Sequence changes in a nanobody modelled against GlcG

The target is the GlcG protein from Nitratireductor.

Target sequence: MNSVTNIDLETTIRLLGLCAERAGEIGVAMSFSVVDTAGHPVAIHRMDGAGWATLGFAQGKATAAAAMRMPSADLGTRWKDFPALTTAATVLNNGHFVPLPGGFPLKVDGVVVGAIGASGGTGAQDADACLTGIAKLGGLDPQQ

Starting nanobody, numbered sequentially along the chain: EVQLVESGGGLVQAGGSLRLSCVASGINIGTSLMAWYRQPPGNERDWVATIYGDITAYADSVKGRFTVSRDNAKNTLYLQMNSLEPEDTATYYCWDYDNSIWGQGTLVTVSS

In silico complex, binder last:
């Protein structure tokens, strides 16, 4: 028997709102995607003015972070000399695998419960929006 | 094992300043998402500030008065608190996102 904890919809909506607020403070319209531990979409936000292609990139960054349980930028660095791995992962995940800055695992007590991805700004802006939203949420599970 | 230890809290008069420290072990704070929170007496824990790499952000109530920073060589996170007000009275916690670890907290009391 194996149990898996996934982020719920209520927490996801709160997180997406906080990320979008931060993107607004930065002055960049972004898309955000949150996936569960299996890479299934939980919710997606596309801010008004974000380019339509940004949603696919946000989902691909989220999926990469969930699949590998690490930031999508770190995965890109890890695989920089092995482009065949990125290609294979993209094919095996139906095109949803983008190992570029802006995707982060979501954790509770050090355990991954999903991932978030963002696109629409620079890699640094995408990361800022995700990480600041996560911090504003008070950590997904403050000390109990 | 990851540990976070806050210090620098105390009693200060309104308008004064304090600098809080959070010494980390078991992680590299230069590559971690770190934050400061505070819990006012009888209230819920509130987000204060975030730092990750060069990215910093602040709650509206502290913007312009508080500055988060770090010293990678000492593996220490700081919160510089200026122009303190009685409403800043709280136990202040540092937080490490990757491991979901909190420090024990340090009490700041701002008298009028």
């Amino acid at each position: 028997m194996n149990s898996v904890t996934n982020i719920d919809l209520e927490t996801t909506i709160r997180l997406l709102g906080l990320c979008a607020e931060r993107a607004g403070e930065i002055g960049v319209a972004m898309s955000f995607s949150v996936v569960d531990t299996a890479g299934h979409p939980v919710a997606i936000h596309r801010m008004d003015g974000a380019g339509w292609a940004t949603l696919g990139f946000a989902q691909g960054k989220a999926t990469a972070a969930a699949a590998m349980r690490m930031p999508s930028a770190d995965l890109g660095t890890r695989w920089k000399d092995f482009p065949a791995l990125t290609t294979a992962a993209t094919v095996l995940n139906n095109g949803h695998f983008v190992p570029l800055p802006g995707g982060f695992p979501l954790k509770v007590d050090g355990v991954v419960v999903g991932a978030i991805g963002a696109s629409g700004g620079t890699g640094a802006q995408d990361a800022d929006a995700c990480l600041t939203g996560i911090a504003k949420l008070g950590g997904l599970d403050p000390q109990q | 094992e990851v540990q976070l230890v806050e210090s620098g809290g105390g009693l200060v008069q309104a308008g004064g300043s304090l600098r809080l420290s959070c010494v980390a072990s078991g992680i590299n704070i230069g590559t971690s998402l770190m934050a400061w929170y505070r819990q006012p007496p009888g209230n819920e824990r509130d987000w204060v500030a975030t730092i990750y790499g060069d990215i910093t952000a602040y709650a509206d109530s502290v913007k312009g008065r508080f500055t988060v920073s770090r010293d990678n060589a000492k593996n220490t996170l700081y919160l510089q608190m200026n122009s303190l007000e009685p409403e800043d009275t709280a136990t202040y916690y540092c937080w490490d996102y990757d491991n979901s670890i909190w420090g024990q907290g340090t009490l700041v009391t701002v008298s009028s």

Every structure here is computed, and every verdict on binding is a prediction drawn from a modelled interface, with nothing measured.

Q: What does the replacement D98Y, in the nanobody's CDR3, do to the starting design?

A: The variant performs about the same in silico, so the starting design remains the parent sequence, the one on which the next variant is built. D98 forms a salt bridge with target K107. In the variant the nanobody sits differently, and Y98 lies against target P71, D74 and F104 and hydrogen bonds to D74. These contacts may make up for the lost charge pair, though the altered pose complicates the comparison.

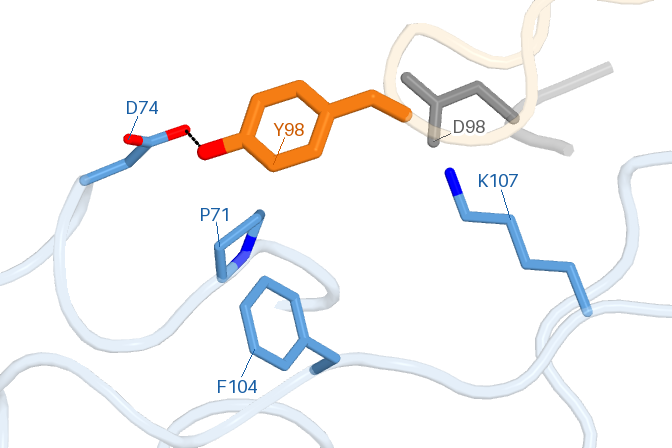
D98Y near target P71, D74, F104 and K107, with the old side chain in gray, the new one in orange and target residues in blue. These views use one predicted model apiece and draw its polar contacts as dashes; some don't hold up in repeat predictions, and the text doesn't count them.

Q: How does W95L, at the base of CDR3, fare?

A: The modelled interaction gets much weaker, and the parent sequence stands. W95 rests against A135 on a target helix, whereas the leucine variant cannot be placed reliably. Alanine leaves the helix surface open to a broad indole ring, and leucine is probably too small to cover the same area.

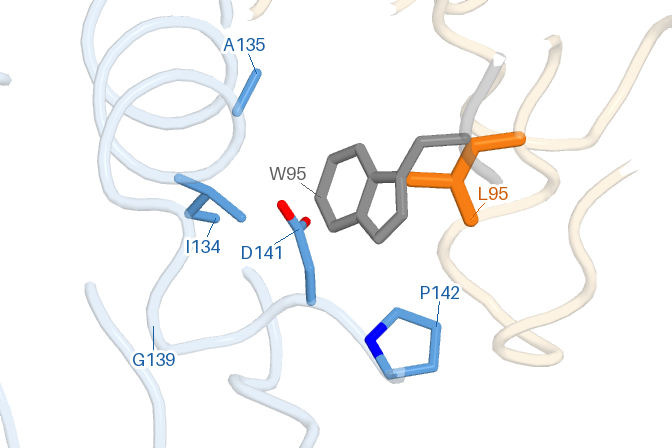
W95L with target I134, A135, G139, D141 and P142.

Q: What happens with Y97I/S100I, both in CDR3?

A: This variant underperforms by a wide margin in silico and is dropped. In the parent sequence, Y97 hydrogen bonds to the target backbone at P105 and K107 and leans on I134, while S100 touches target D109 and hydrogen bonds to its backbone. The variant has no dependable pose. Isoleucine side chains cannot hydrogen bond and their branching can constrain a loop, but either replacement could be responsible.

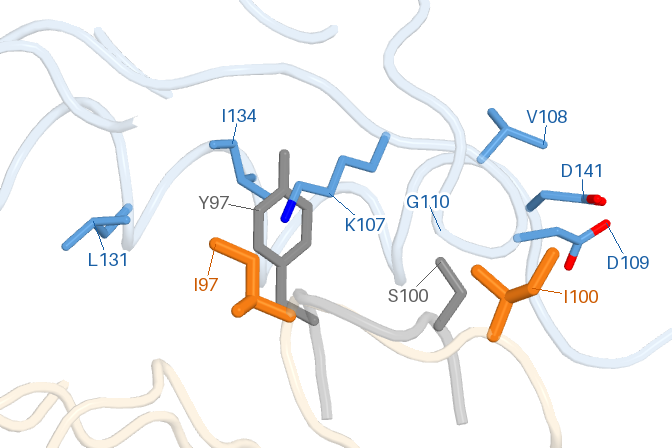
Y97I/S100I laid onto the earlier design's pose, with target K107, D109, G110 and I134.

Q: What comes of T56S/D98G, in CDR2 and CDR3?

A: The predicted interaction is far weaker, so neither replacement is kept. T56 only grazes target R22, and D98 supplies the salt bridge to target K107. The model finds no convincing placement for the variant. Since D98Y is tolerated, losing the charge is an incomplete explanation. Glycine may loosen the loop while offering no substitute contact, although T56S cannot be ruled out.

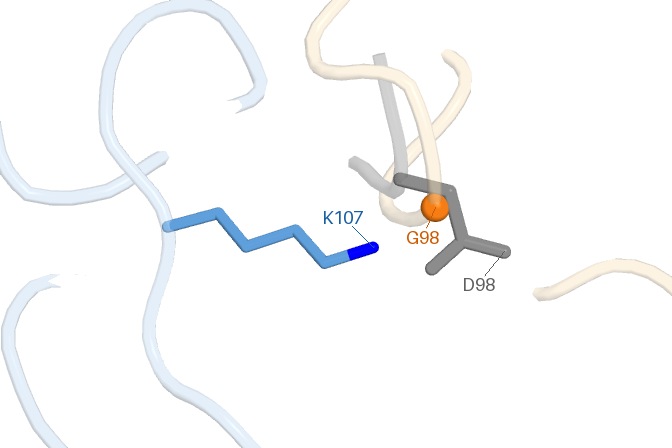
The D98G replacement beside target K107.

Q: What is the effect of I55F in CDR2?

A: The variant is roughly level with the parent sequence in silico, and I55 stays. Isoleucine contacts target D128. Phenylalanine keeps that contact and reaches target L131, while nanobody Y97 picks up target L106. There is evidently room for a ring here, but the added contact brings no clear predicted gain.

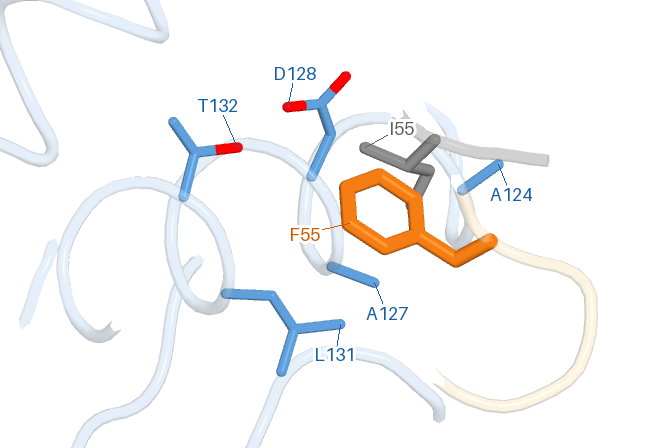
I55F with target A124, A127, D128, L131 and T132.

Q: How does the model respond to Y97W in CDR3?

A: The modelled interaction weakens sharply, leaving the parent sequence unchanged. Tyrosine lies against target I134 and hydrogen bonds to the backbone of P105 and K107, but no trustworthy pose emerges with tryptophan. The larger ring may simply not fit between that target strand and helix.

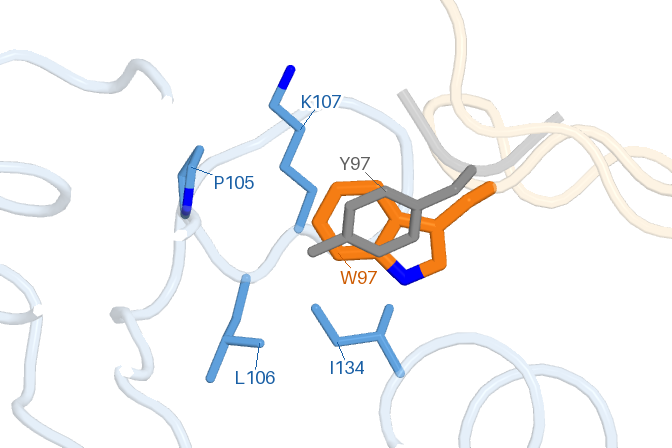
Y97W with target P105, L106, K107 and I134.

Q: What does L33F/T50V, in CDR1 and CDR2, do?

A: It outperforms the starting design in silico and becomes the parent sequence. L33 contacts target L131, and F33 extends that contact to I134. T50 sits against target A135, while V50 only brushes L131 and A135. Valine resembles threonine with a methyl in place of the hydroxyl, so both replacements make this face more hydrophobic. That plausibly suits the nonpolar side of the target helix, though their shares of the gain cannot be separated.

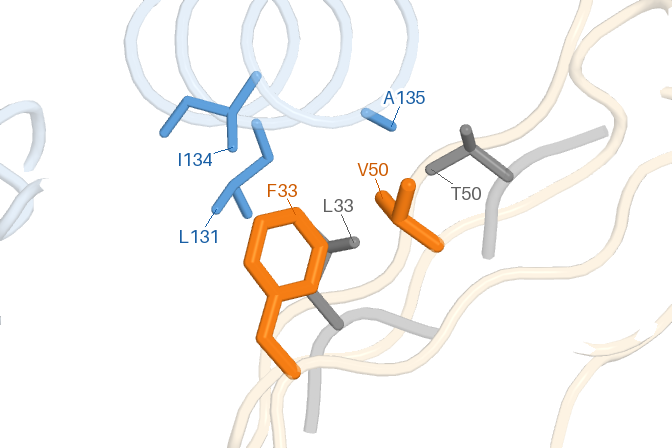
L33F/T50V with target L131, I134 and A135.

Q: How does Y52F/I55Y, both in CDR2, compare?

A: The modelled interaction gets weaker, and the variant is set aside. In the current parent sequence, Y52 contacts target P71, F104 and L131, and F52 keeps them all. I55 now contacts target F104, A127 and L131, of which Y55 retains only L131. The poorer fit at 55 is a reasonable suspect, but the hydroxyl lost at 52 may matter too.

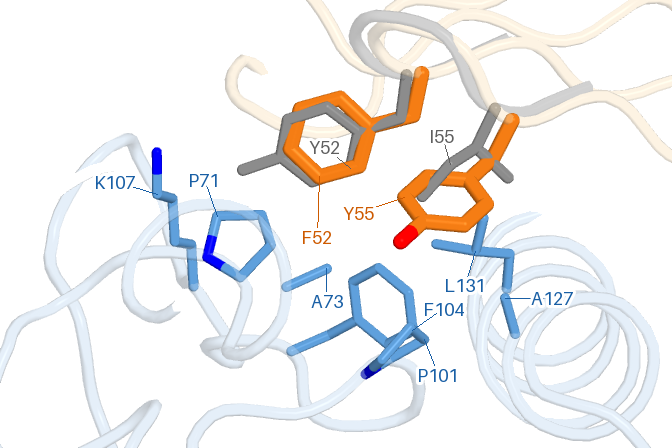
Y52F/I55Y with target P71, F104, A127 and L131.

Q: What does D98L do in CDR3?

A: The modelled interaction is essentially unchanged, so D98 is retained. In this parent sequence, its backbone hydrogen bonds to the backbone of target D109 and G110. L98 instead lies against target P71 and P105 and makes a backbone hydrogen bond to K107, while nanobody V50 settles against target A135. As with D98Y, one set of contacts seems to be traded for another of similar value.

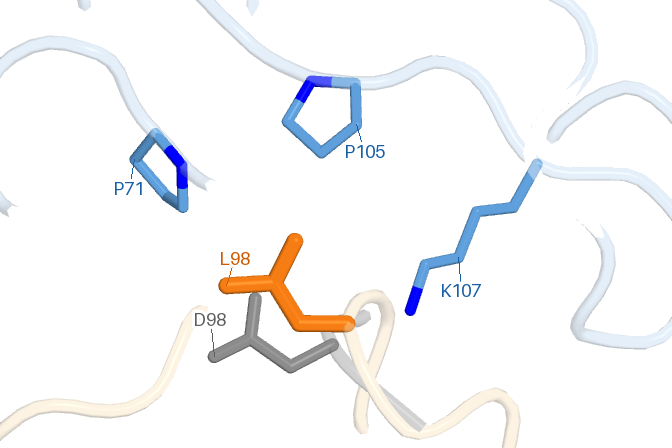
D98L with target P71, P105 and K107, the old binder laid onto the new pose.

Q: What is the result of V50T/Y97F, in CDR2 and CDR3?

A: The variant underperforms in silico and is not carried forward. Threonine at 50 skims target L131 and A135 just as valine does. F97 keeps tyrosine's contacts with target K107 and I134 and adds L106, but loses the hydrogen bond to the K107 backbone. The cost could come from that lost bond, from returning a hydroxyl to a nonpolar surface at 50, or from both.

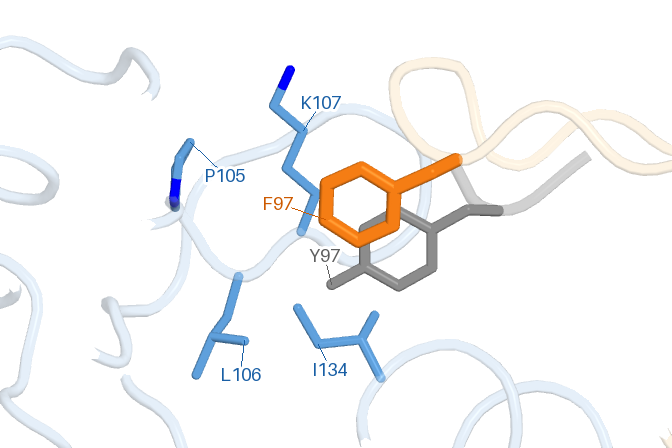
The Y97F replacement with target P105, L106, K107 and I134.

Q: How does W95L/D98Q, both in CDR3, fare?

A: The modelled interaction becomes much weaker, and the parent sequence holds. W95 covers target A135 and G138, whereas L95 meets D141 instead. Q98 swaps the backbone hydrogen bonds with target D109 and G110 for one to K107. Nanobody Y97 and S100 also gain contacts with target D141 and P142 respectively, suggesting that the loop has shifted. W95L is very damaging alone in the starting design, which makes it the likelier cause.

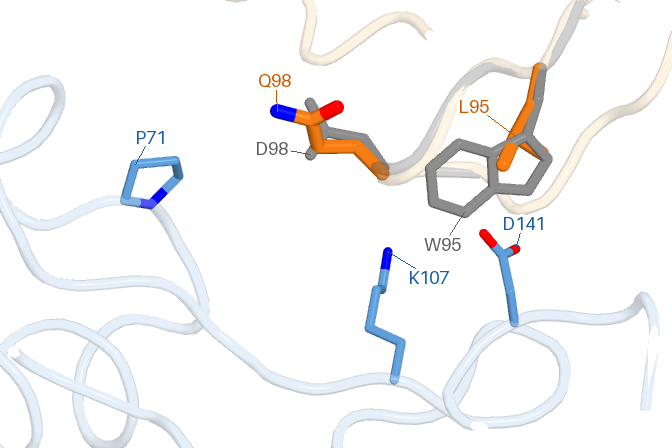
W95L/D98Q with target P71, K107 and D141, the old binder laid onto the new pose.

Q: What happens with Y52L in CDR2?

A: The modelled interaction gets stronger, and this variant becomes the parent sequence. Tyrosine contacts target P71, F104 and L131, while leucine keeps F104 and L131 and gives up P71. A compact aliphatic side chain may nestle against these hydrophobic residues more easily than a rigid ring, even though it touches less of the target.

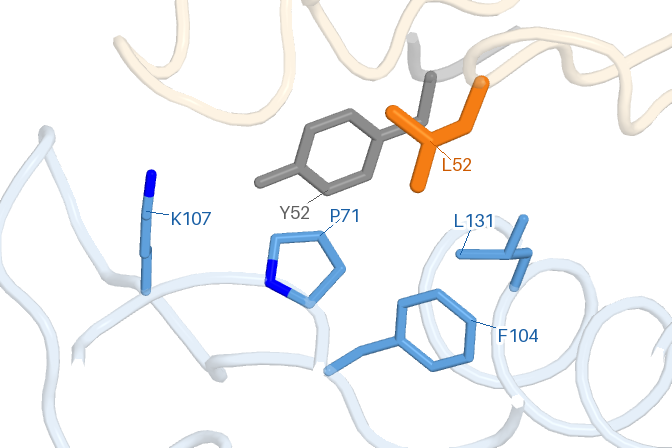
Y52L with target P71, F104, K107 and L131.

Q: What does L52F do at the same position?

A: It underperforms in silico, so L52 stays. Phenylalanine keeps leucine's contacts with target F104 and L131 and regains P71. Leucine now ranks above both aromatic residues, which suggests that its advantage lies in size or shape, beyond merely lacking tyrosine's hydroxyl.

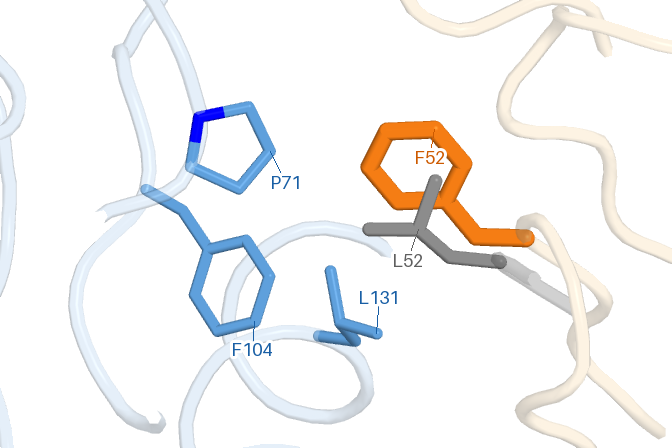
L52F with target P71, F104 and L131.

Q: What comes of A57N/S100L, in CDR2 and CDR3?

A: The variant falls far behind in silico and is discarded. A57 sits against target D128, and S100 hydrogen bonds to the backbone of target D109. The variant yields no reliable pose. Asparagine may crowd the helix, and leucine lacks serine's hydroxyl. Both variants with a hydrophobic residue at 100 fare badly, but each carries another replacement, so the case for serine is only suggestive.

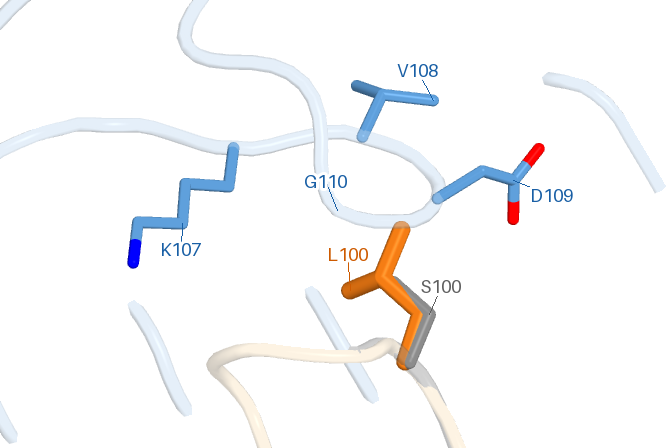
The S100L replacement laid onto the earlier design's pose, with target K107, V108, D109 and G110.

Q: How does F33L/Y97N, in CDR1 and CDR3, compare?

A: It outperforms the parent sequence in silico and takes its place. The restored L33 contacts target L131 and I134, as F33 does. N97 gives up tyrosine's hydrogen bonds to the target backbone at P105 and K107, and only lightly touches K107, I134 and G138. Elsewhere, nanobody V50 closes on target L131 and A135 and I55 gains F104, while Y37 loses its nonpolar contact with A135.

The contacts at 97 do not explain the gain. Smaller side chains may let the neighbouring hydrophobic residues seat better, but neither replacement is tested alone. The result does show that the model can do without tyrosine's hydrogen bonds in this setting.

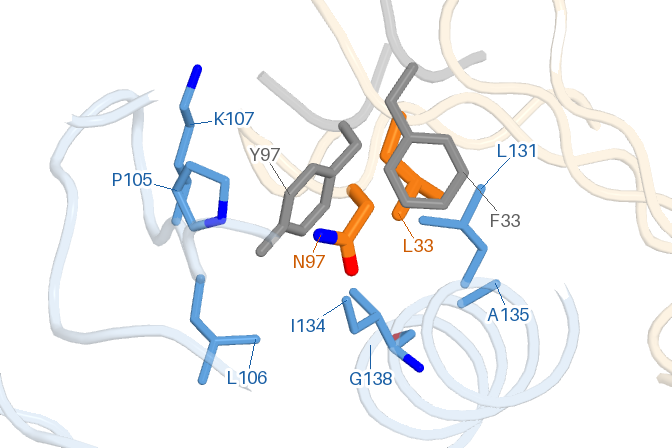
F33L/Y97N with target P105, K107, L131, I134 and G138.

Q: What is the effect of N99T in CDR3?

A: The modelled interaction gets weaker, and N99 is kept. Asparagine makes glancing contact with target D109 and G110. Threonine brushes only D109, while nanobody W95 gains contact with target A135. These small shifts do not account for the result, though branched threonine may suit the loop's shape less well.

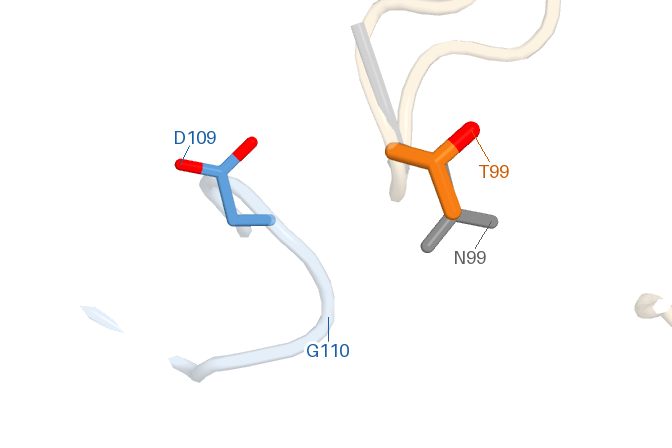
N99T with target D109 and G110.

The best design overall is the parent sequence left by F33L/Y97N. It differs from the start by T50V/Y52L/Y97N, since position 33 has returned to leucine. It outperforms the starting design by a large margin in silico, and its interface is predicted with confidence.

Final nanobody sequence: EVQLVESGGGLVQAGGSLRLSCVASGINIGTSLMAWYRQPPGNERDWVAVILGDITAYADSVKGRFTVSRDNAKNTLYLQMNSLEPEDTATYYCWDNDNSIWGQGTLVTVSS

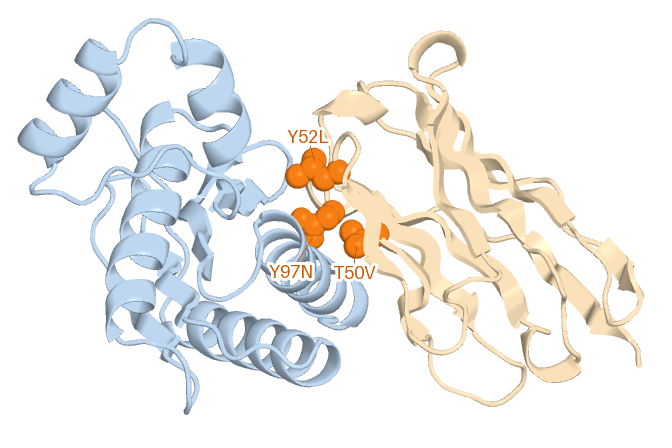
The whole final complex, with the target in pale blue, the binder in pale orange and the side chains that differ from the start as orange spheres.

For this target, the predictions favor a binder that covers the hydrophobic patch formed by F104, L131, I134 and A135 with moderately sized aliphatic side chains. Nanobody L33, V50, L52 and I55 do this job. The evidence is clearest for leucine at 52, while phenylalanine is tolerated at 33 and 55.

Large aromatic residues flank this patch. Nanobody W95 lies against target G138, Y37 hydrogen bonds to the backbone of A135, both Y37 and W102 contact G139, and W47 rests on R22, T132 and K136. Of these, only W95 is varied, and the predictions strongly favor keeping it.

At the target's strand and loop, the predictions favor a largely polar CDR3. Nanobody D98 forms a salt bridge with target K107 and backbone hydrogen bonds with D109 and G110, although tyrosine or leucine does about as well in earlier designs. Asparagine is favored at 99 and, together with L33, at 97, and serine is the cautious choice at 100.

The predictions argue against leucine at 95, tryptophan at 97, an aromatic ring at 52 and threonine at 99. Glycine at 98, tyrosine at 55, asparagine at 57, isoleucine or phenylalanine at 97 and hydrophobic residues at 100 are also suspect, though each is seen only in combination. Throughout, the models appear to reward a good fit to this surface more than added contacts.